The surface this antibody covers on the antirepressor protein Cro, from Enterobacteriaceae, is mostly helical. It takes in two helices near the N-terminus, the short loop between them, and the end of a helix from further along the chain. The binder is an Fv, a pair of heavy and light variable domains. All structures and outcomes here are computed predictions, untested by experiment.

Target sequence: MHECLKNKIHQKGLSQAGIARLIGLPQQVVSRWANGHQIPASRVLQLCEIMEWTVTPHELRPDIYPNPTDGLPCGNKCMANESLAVNNENHP

Starting design: VH: QVQLVQSGAEVKKPGASVKVSCKAFGYTFTKYDMHWVRQAPGQGLEWVGWINPKSGGTNYAQKFQGRVTMTRDTSISTAYMELSRLRSDDTAVYYCARDRHGTGALPIWGQGTMVTVSS VL: DIQMTQSPSSVSASVGDRVTIACRASESIDYNLNWYQQRPGKAPQLLIYAASRLASGVPSRFSGSGSGTDFTLTINSLQPEDFATYYCQQDYSSTSTFGGGTKLEIK

Predicted structure:
């Protein structure tokens, strides 16, 4: 799971120090995320943007973004919440 | 189309300060960190530091702590490096260089600014 | 600061030769190693980033390898325009550093 983040950082040719500079946090914090520590909710979208959406909010925090398209920049109202929307009013 | 244009050559006396500017063209200035690298005549590259132009956050090589200040003006897409208490061994070409988003690799370089420190 | 040691400091070679330049870090820097070419009188140009990735527009005769502390830049089939000085750079830590450079002279 968080192996996915570490691998995607490498695959994109980024550095943990470079990401940390863009976020404004110590490199050690980004290293902890890459090694499986939970990413704070307030940082998920910022990190996804830096990663150019090669990692999604669902992949980072599935407990907050339970559907694969949750949090994606698709006009602010993602249309993909069909299964939960059918039984309630709206996406969980 | 992406370009970094630096201020012109400077001649300074020991003990003075110099401020080099680096104006960015053709990209979103606040999206990428800006690095400063110097090269004394006949010598290798020496990293001075970086600035995040969005936040203004900086980090400097230990050698330059207390003598270098990096700033920026986002309204004119310009970064600055000021070096104080100049010595003759600060004579070098000073480059600004933009990193790749999320790395410290430097694909875009300014033309360099020669700073000469002599009595 | 992480020290970067390049070897050799200079090398002479002929057109068509294969040249290998080494860079060693004082501690592990994972894959966060970049290579630059600097021709006389010019600003440096990025060749390789993330140890092995070619920068845009760089000929395929250039390649990079390594991880951890030991890295190499290889130039296959040396061309006259490859006469230059080559630098490695770590971007692993918050304070970046360059190697001392390797001057490549064409016989």
């Amino acid at each position: 799971m968080h192996e996915c983040l570490k691998n995607k950082i490498h695959q994109k040719g980024l550095s943990q120090a470079g990401i940390a500079r863009l976020i404004g946090l110590p490199q050690q914090v980004v290293s902890r995320w890459a090694n499986g520590h939970q990413i704070p909710a307030s940082r998920v979208l910022q990190l996804c943007e830096i990663m150019e959406w090669t990692v999604t909010p669902h992949e980072l925090r599935p407990d907050i973004y339970p559907n694969p398209t949750d949090g994606l920049p698709c006009g602010n109202k993602c249309m993909a919440n069909e299964s939960l929307a059918v039984n309630n009013e709206n996406h969980p | 189309q992406v370009q970094l244009v630096q201020s012109g050559a400077e001649v300074k006396k020991p003990g003075a300060s110099v401020k080099v500017s680096c104006k960015a063209f053709g990209y979103t200035f606040t999206k990428y960190d800006m690095h400063w690298v110097r090269q004394a005549p006949g010598q290798g590259l020496e990293w001075v530091g970086w600035i995040n132009p969005k936040s203004g956050g900086t980090n400097y090589a230990q050698k330059f702590q207390g003598r270098v200040t990096m700033t920026r003006d986002t309204s004119i897409s310009t970064a600055y490096m000021e070096l104080s208490r100049l010595r003759s061994d600060d004579t070098a070409v000073y480059y600004c260089a933009r990193d790749r988003h999320g790395t410290g690799a430097l694909p875009i370089w300014g033309q360099g600014t020669m700073v000469t420190v002599s009595s | 600061d992480i020290q970067m040691t390049q070897s050799p400091s200079s090398v002479s070679a002929s057109v068509g030769d294969r040249v290998t330049i080494a860079c060693r870090a004082s501690e592990s820097i994972d894959y966060n190693l970049n290579w630059y070419q600097q021709r006389p009188g010019k600003a440096p140009q990025l060749l390789i980033y993330a140890a092995s990735r070619l920068a845009s527009g760089v000929p395929s005769r250039f390649s990079g390898s390594g991880s951890g502390t030991d890295f190499t830049l290889t130039i296959n089939s040396l061309q006259p325009e490859d006469f230059a000085t080559y630098y490695c750079q770590q971007d692993y830590s918050s304070t970046s550093t360059f190697g001392g450079g390797t001057k490549l002279e064409i016989k």

Binder residues carry H: for the heavy chain or L: for the light chain, and target residues have no prefix. Numbering runs sequentially along each chain and follows no antibody scheme.

At the start, the target's R21 forms salt bridges with H:D33 and H:D99, lies against H:W50, and makes a backbone hydrogen bond with H:N52. CDR-H3 reaches the hydrophobic L14, L22 and I50 and the loop residue S15, while the light chain meets H10, Q11, G13 and Q27. Each variant is built from and compared with the working design, meaning the best one so far.

## Variant 1: H:G102->E

H:G102, in CDR-H3, makes a backbone-to-backbone hydrogen bond with S15, and the mutation gives it a negatively charged side chain. The variant is predicted to bind the target less tightly than the working design.

No reliable pose emerges, so the new contacts are unknown. One plausible cost is placing a carboxylate near L14, I19 and L22, which cannot replace the water it would shed. The glycine stays.

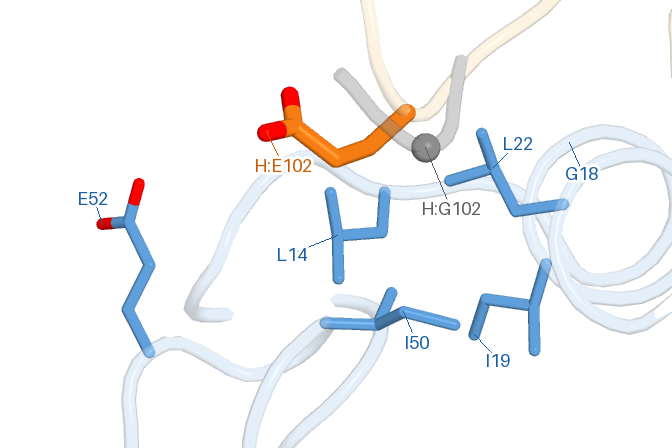
H:G102->E beside target L14, I19, L22 and I50, with the old residue in gray, the new side chain in orange and target residues in blue. Dashes in these pictures mark polar contacts in a single prediction; the text counts only contacts that most of the models share.

## Variant 2: H:T103->I and L:Y92->R

H:T103, in CDR-H3, rests against L14 and hydrogen-bonds through its backbone to R21. L:Y92, in CDR-L3, makes a backbone hydrogen bond to Q27. With isoleucine and arginine in their places, the modelled grip on the target is looser than before.

The binder cannot be placed with confidence. Losing the threonine hydroxyl could matter, as could trading an aromatic ring for a positive charge, but the two effects cannot be separated. Neither mutation is kept.

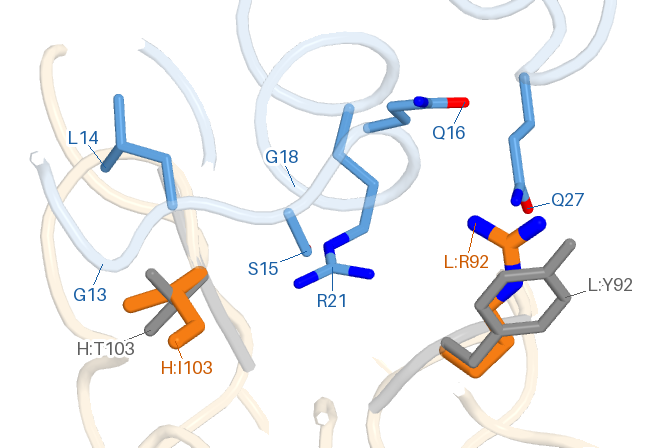
H:T103->I and L:Y92->R, with target L14, S15, R21 and Q27.

## Variant 3: H:D99->E

H:D99, in CDR-H3, forms a salt bridge with R21. Glutamate keeps the charge and adds one methylene of reach. In silico, H:D99->E should raise affinity for the target.

The salt bridge persists while its surroundings adjust. The backbone hydrogen bond of H:T103 moves from R21 to S15, and L:D91 gains hydrogen bonds to S15 through both backbone and side chain. The longer acid may hold R21 at a distance that lets both chains settle around the target's loop. H:E99 joins the working design.

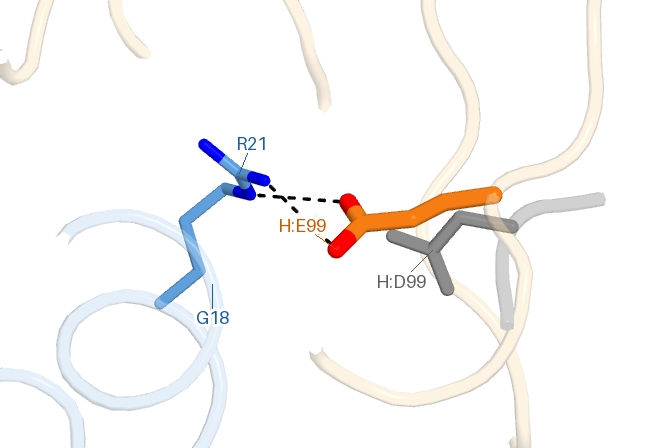
H:D99->E, with target G18 and R21.

## Variant 4: H:G104->E

H:G104, in CDR-H3, only grazes S15 and R21. Glutamate brings both bulk and a negative charge close to that arginine. The predicted consequence is that binding worsens sharply.

The complex has no dependable geometry to inspect. Glycine may be needed because space is tight, or because the loop uses a backbone conformation that other residues adopt poorly. The mutation is dropped.

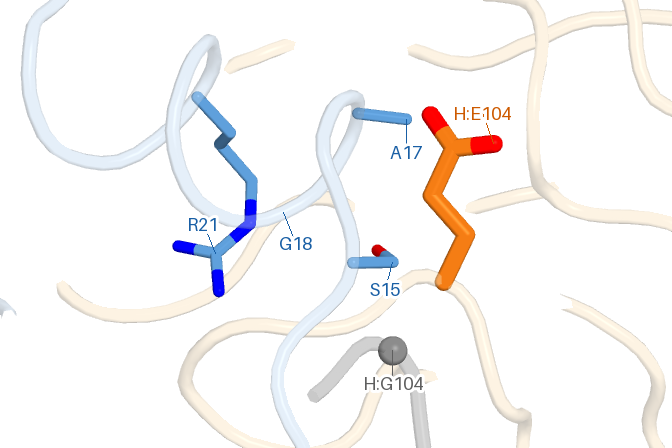
H:G104->E, with target S15, A17, G18 and R21.

## Variant 5: H:G102->Y

This mutation puts a large aromatic ring on the CDR-H3 glycine whose backbone pairs with that of S15. Predicted affinity is severely compromised.

With no trustworthy pose, the reason is a guess. The nearby target surface is hydrophobic, but a rigid, flat ring with a polar tip may be the wrong shape for it. The working design is unchanged.

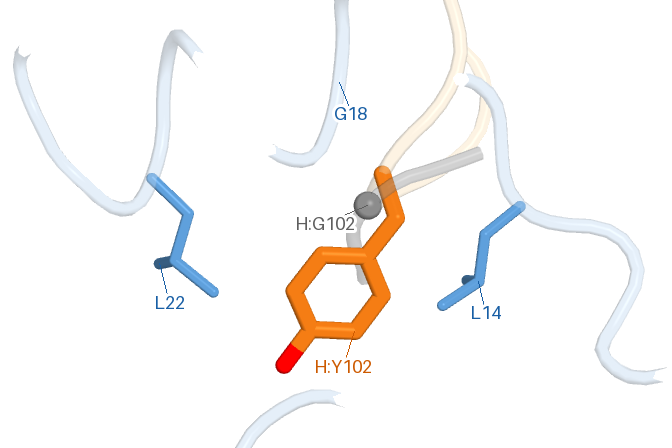
H:G102->Y, with target L14, G18 and L22.

## Variant 6: H:G104->Y

Tyrosine now replaces H:G104, which lies at the edge of contact with S15 and R21. It is uncharged, and aromatic rings can stack against arginine. Per the model, H:G104->Y probably impairs recognition of the target severely.

Again the binder finds no convincing placement. Since an acid and an aromatic both do badly here, size or backbone conformation is a likelier cause than charge. A residue can matter even when it makes little contact, and H:G104 is retained.

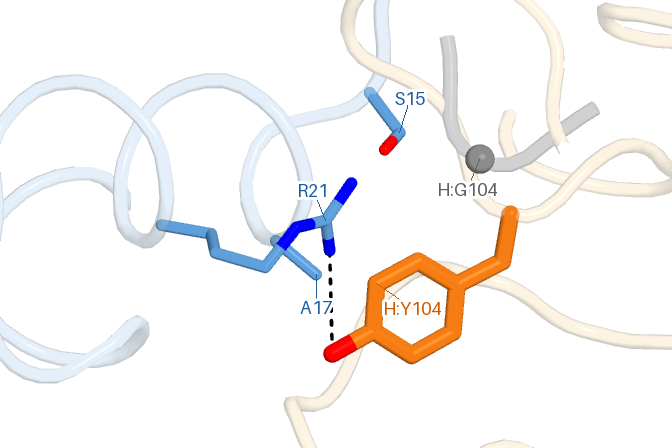
H:G104->Y, with target S15, A17 and R21.

## Variant 7: L:D91->I

L:D91, in CDR-L3, sits against S15, hydrogen-bonds to it through backbone and side chain, and forms a salt bridge with R21. Isoleucine offers a branched hydrocarbon instead. The resulting complex is predicted to be far less tight than that of the working design.

Its structure is too uncertain to read, but isoleucine can supply neither the salt bridge nor the side-chain hydrogen bond. The aspartate probably matters because it ties S15 and R21 to the light chain at once, and it stays.

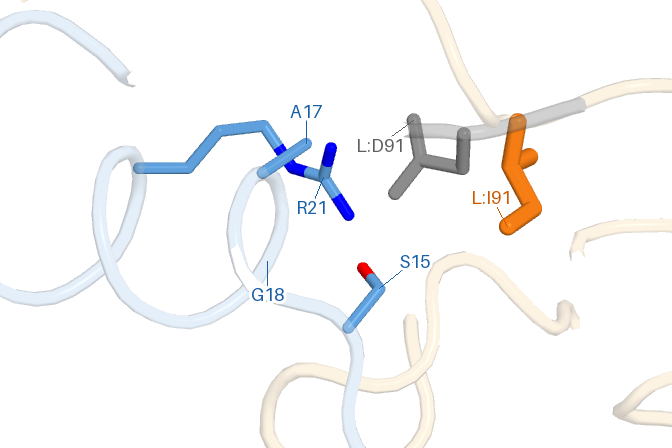
L:D91->I, with target S15, A17, G18 and R21.

## Variant 8: H:T103->V

H:T103 now touches L14 and makes a backbone hydrogen bond to S15. Valine has almost the same shape, with a methyl in place of the hydroxyl. The variant's computed grip on the target is much looser than before.

There is no reliable pose, and threonine's target contacts do not explain the loss, since valine could in principle make both. The hydroxyl may help organize CDR-H3 or keep this spot solvated. Threonine remains.

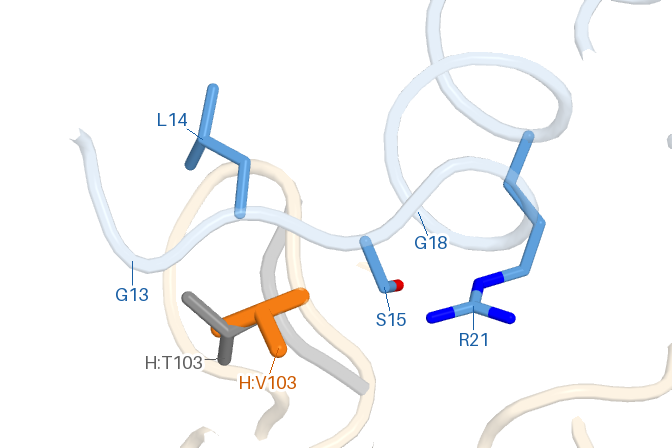
H:T103->V, with target G13, L14, S15 and R21.

## Variant 9: H:H101->Y

In the working design, H:H101 of CDR-H3 only brushes L14, L22 and I50. Tyrosine gives it a larger ring. In silico, the mutation should increase affinity.

H:Y101 settles against L22 and I50. Fuller coverage of these hydrophobic residues seems to outweigh some losses: H:D33 no longer packs against R21, and L:D91 gives up its packing and backbone hydrogen bond with S15. The tyrosine is carried forward.

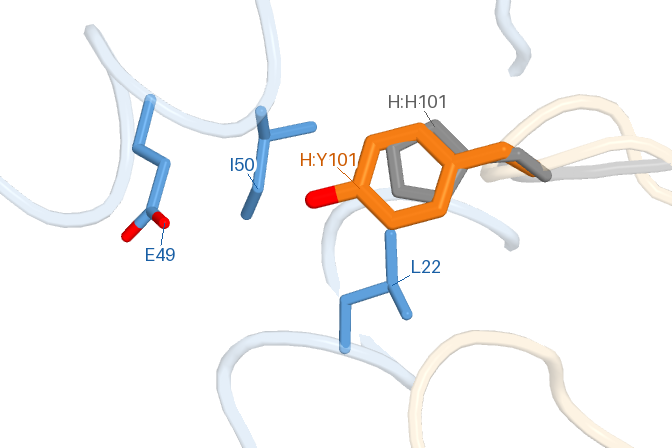
H:H101->Y, with target L22, E49 and I50.

## Variant 10: L:N32->V

L:N32, in CDR-L1, lies against S15, and valine exchanges its polar amide for a compact nonpolar group. As a result, predicted binding improves.

L:V32 still touches S15, and the differences appear elsewhere. H:R100 gains packing and a salt bridge with E89, near the target's C-terminus, and H:Y101 hydrogen-bonds to the backbone of I50. H:T103 loses its backbone bond to S15, and L:Y49 eases away from G13. Valine may therefore act indirectly, by shifting how the Fv sits. It enters the working design.

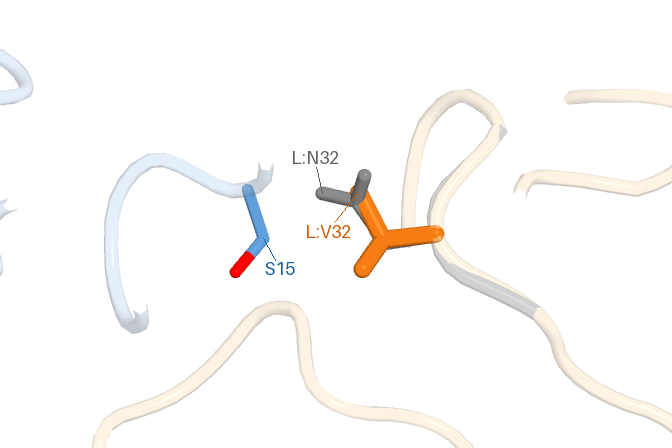
L:N32->V beside target S15, with the old binder laid onto the new pose.

## Variant 11: H:Y32->W

H:Y32, in CDR-H1, contacts N88 in the target's C-terminal stretch. Tryptophan is also aromatic, but broader. Per the model, this mutation probably does serious harm to recognition of the target.

H:W32 makes no consistent target contact. The salt bridge from H:D33 to R21 disappears, as do the packing and salt bridge between H:R100 and E89. The larger ring likely disturbs neighbors in both CDR-H1 and CDR-H3, and it is not kept.

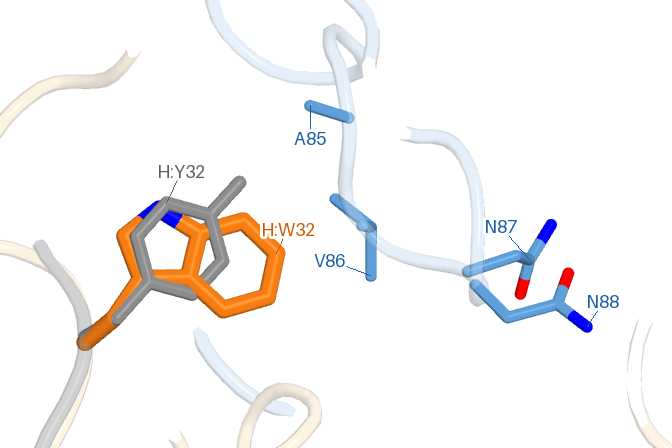
H:Y32->W, with target A85, V86, N87 and N88.

## Variant 12: H:T103->S

H:T103 still rests on L14. Serine preserves its hydroxyl and removes its methyl. This variant is expected to bind less tightly than the working design.

H:S103 keeps the L14 contact, but H:R100 leaves E89 and hydrogen-bonds to the backbone of G13, while H:Y101 loses a contact with N88. Taken with the valine result, this suggests that the loop depends on both the hydroxyl and the branched shape of threonine, which stays.

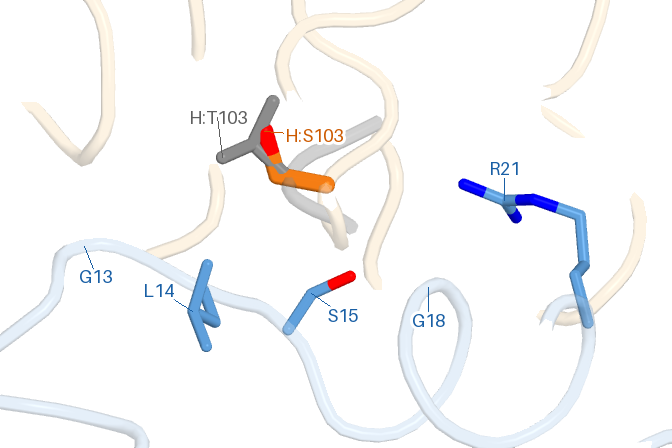
H:T103->S, with target G13, L14, S15 and R21.

## Variant 13: H:R100->H and H:G102->H

Two CDR-H3 residues become histidine. H:R100 lies against N88 and E89 and forms a salt bridge with the latter, while H:G102 holds the backbone of S15. The predicted grip on the target is far looser than before.

No credible pose is found. A shorter, mostly neutral histidine is unlikely to preserve the salt bridge, and a polar ring at H:102 may suit its hydrophobic surroundings poorly. Either or both could be responsible, and both are discarded.

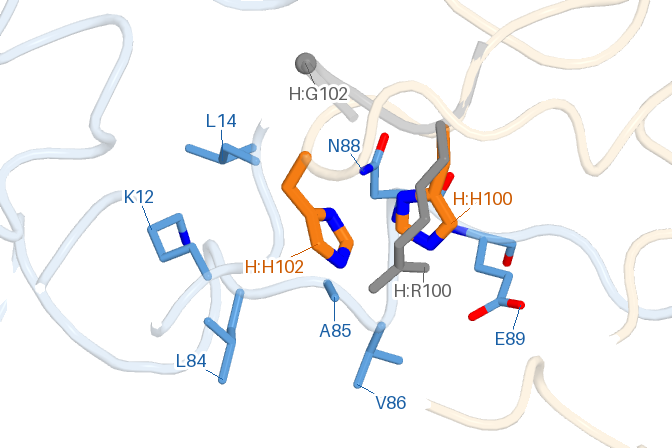
H:R100->H and H:G102->H near target K12, L14, N88 and E89, with the variant laid onto the earlier design's pose.

## Variant 14: H:D33->I

H:D33, in CDR-H1, currently packs against R21 and forms a salt bridge with it. Isoleucine removes the charge and adds nonpolar surface. Computed affinity is improved.

H:I33 touches both R21 and L22, while H:Y101 loses its contact with N88. Because R21 has other acidic partners in H:E99 and L:D91, covering its hydrocarbon stem and the adjacent leucine is probably worth more than another charge. The same substitution fares badly at L:D91, where the acid also bonds to S15. H:I33 is adopted.

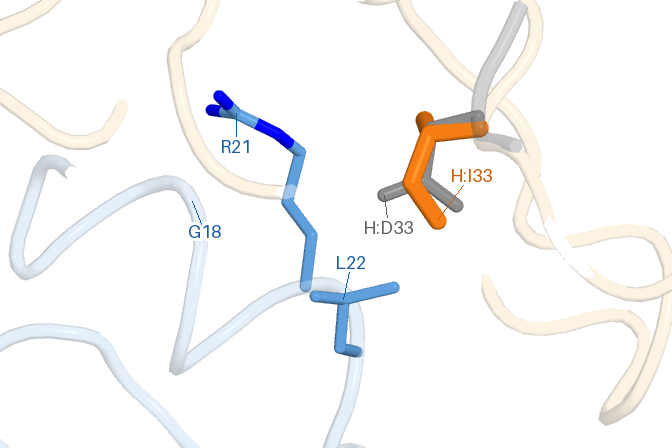
H:D33->I, with target G18, R21 and L22.

## Variant 15: H:G102->L and L:Y49->Q

H:G102, with its backbone bond to S15, receives an aliphatic side chain. L:Y49, a framework residue that only skims G13, becomes glutamine. In silico, the pair should raise affinity for the target.

H:L102 keeps the backbone bond and nestles among L14, I19, L22, I50 and M51. L:Q49 hydrogen-bonds to the backbone of G13. Elsewhere, L:Y31 gains a hydrogen bond to the backbone of I9, L:D91 recovers its backbone bond to S15, and H:T103 leaves L14.

Leucine plausibly fits a hydrophobic pocket that suits charged or ring-shaped side chains poorly. However, neither mutation is tested alone, and the other substitutions at H:102 are made in different backgrounds, so the credit cannot be divided. Both are carried forward.

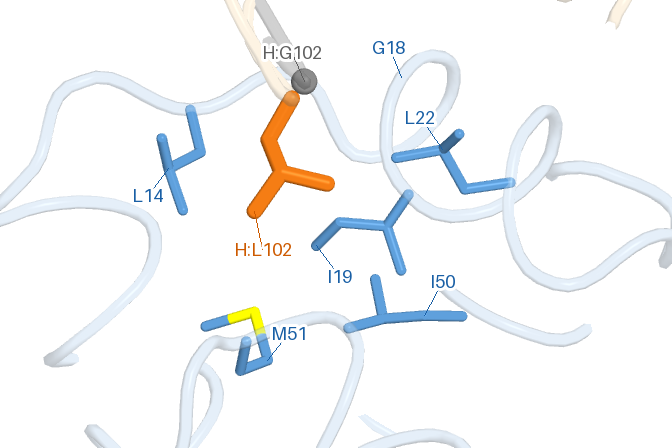
H:G102->L, with target L14, I19, L22, I50 and M51.

## Variant 16: H:E99->D and L:Y31->K

H:E99, salt-bridged to R21, returns to aspartate. Lysine replaces L:Y31 of CDR-L1, which lies against H10 and G13 and hydrogen-bonds to the backbones of I9 and L14. The modelled consequence is that binding worsens greatly.

H:D99 scarcely reaches R21, and L:K31 makes only glancing contact with H10, Q11 and G13. H:K31 loses a salt bridge with E52, and H:Y101 loses its L22 contact and its hydrogen bond to I50. New hydrogen bonds link L:D30 to H10, L:R53 to K12 and L:S94 to Q27, but apparently do not compensate. Each mutation seems to loosen an anchor, though their shares are unknown. Neither is kept.

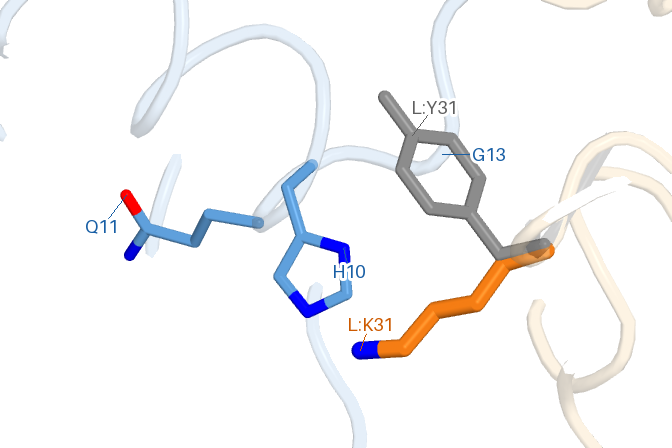
L:Y31->K beside target H10, Q11 and G13, with the old binder laid onto the new pose.

## The resulting design

The best design overall is variant 15, which carries H:D33->I, H:D99->E, H:H101->Y, H:G102->L, L:N32->V and L:Y49->Q. It is predicted to bind far better than the starting design, and its interface is modelled with confidence.

Final sequence: VH: QVQLVQSGAEVKKPGASVKVSCKAFGYTFTKYIMHWVRQAPGQGLEWVGWINPKSGGTNYAQKFQGRVTMTRDTSISTAYMELSRLRSDDTAVYYCARERYLTGALPIWGQGTMVTVSS VL: DIQMTQSPSSVSASVGDRVTIACRASESIDYVLNWYQQRPGKAPQLLIQAASRLASGVPSRFSGSGSGTDFTLTINSLQPEDFATYYCQQDYSSTSTFGGGTKLEIK

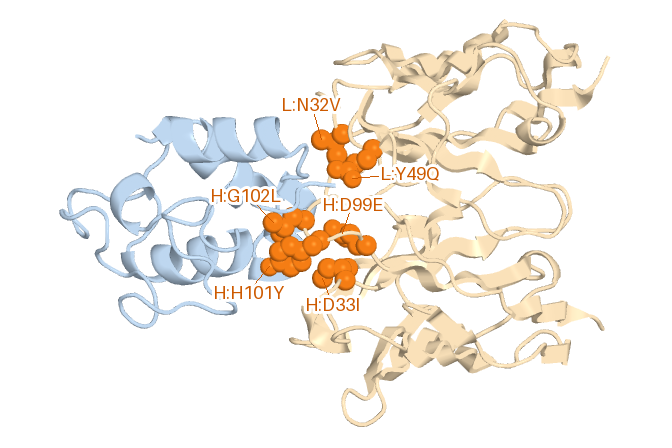
The whole final complex, with the target in pale blue, the binder in pale orange and side chains that differ from the start as orange spheres.

## What this target wants from a binder

Around R21, the predictions favor a mix of charge and nonpolar cover: a long acid at H:99, aspartate at L:91, and H:I33 and H:W50 against the side chain. On the hydrophobic patch of L14, I19, L22, I50 and M51, they favor tyrosine at H:101 and an aliphatic leucine at H:102, although that leucine is supported only together with L:Q49.

From I9 to S15, the favored contacts are largely hydrogen bonds, many to the target's backbone. They come from L:Y31, L:Q49, L:R53, L:D91 and the backbone of H:102, with a small nonpolar residue at L:32 resting on S15.

The predictions also favor keeping threonine at H:103 and glycine at H:104, however little target surface they cover. They argue against acidic or aromatic side chains at H:102 and H:104, tryptophan at H:32, and a hydrophobic replacement for the acid at L:91.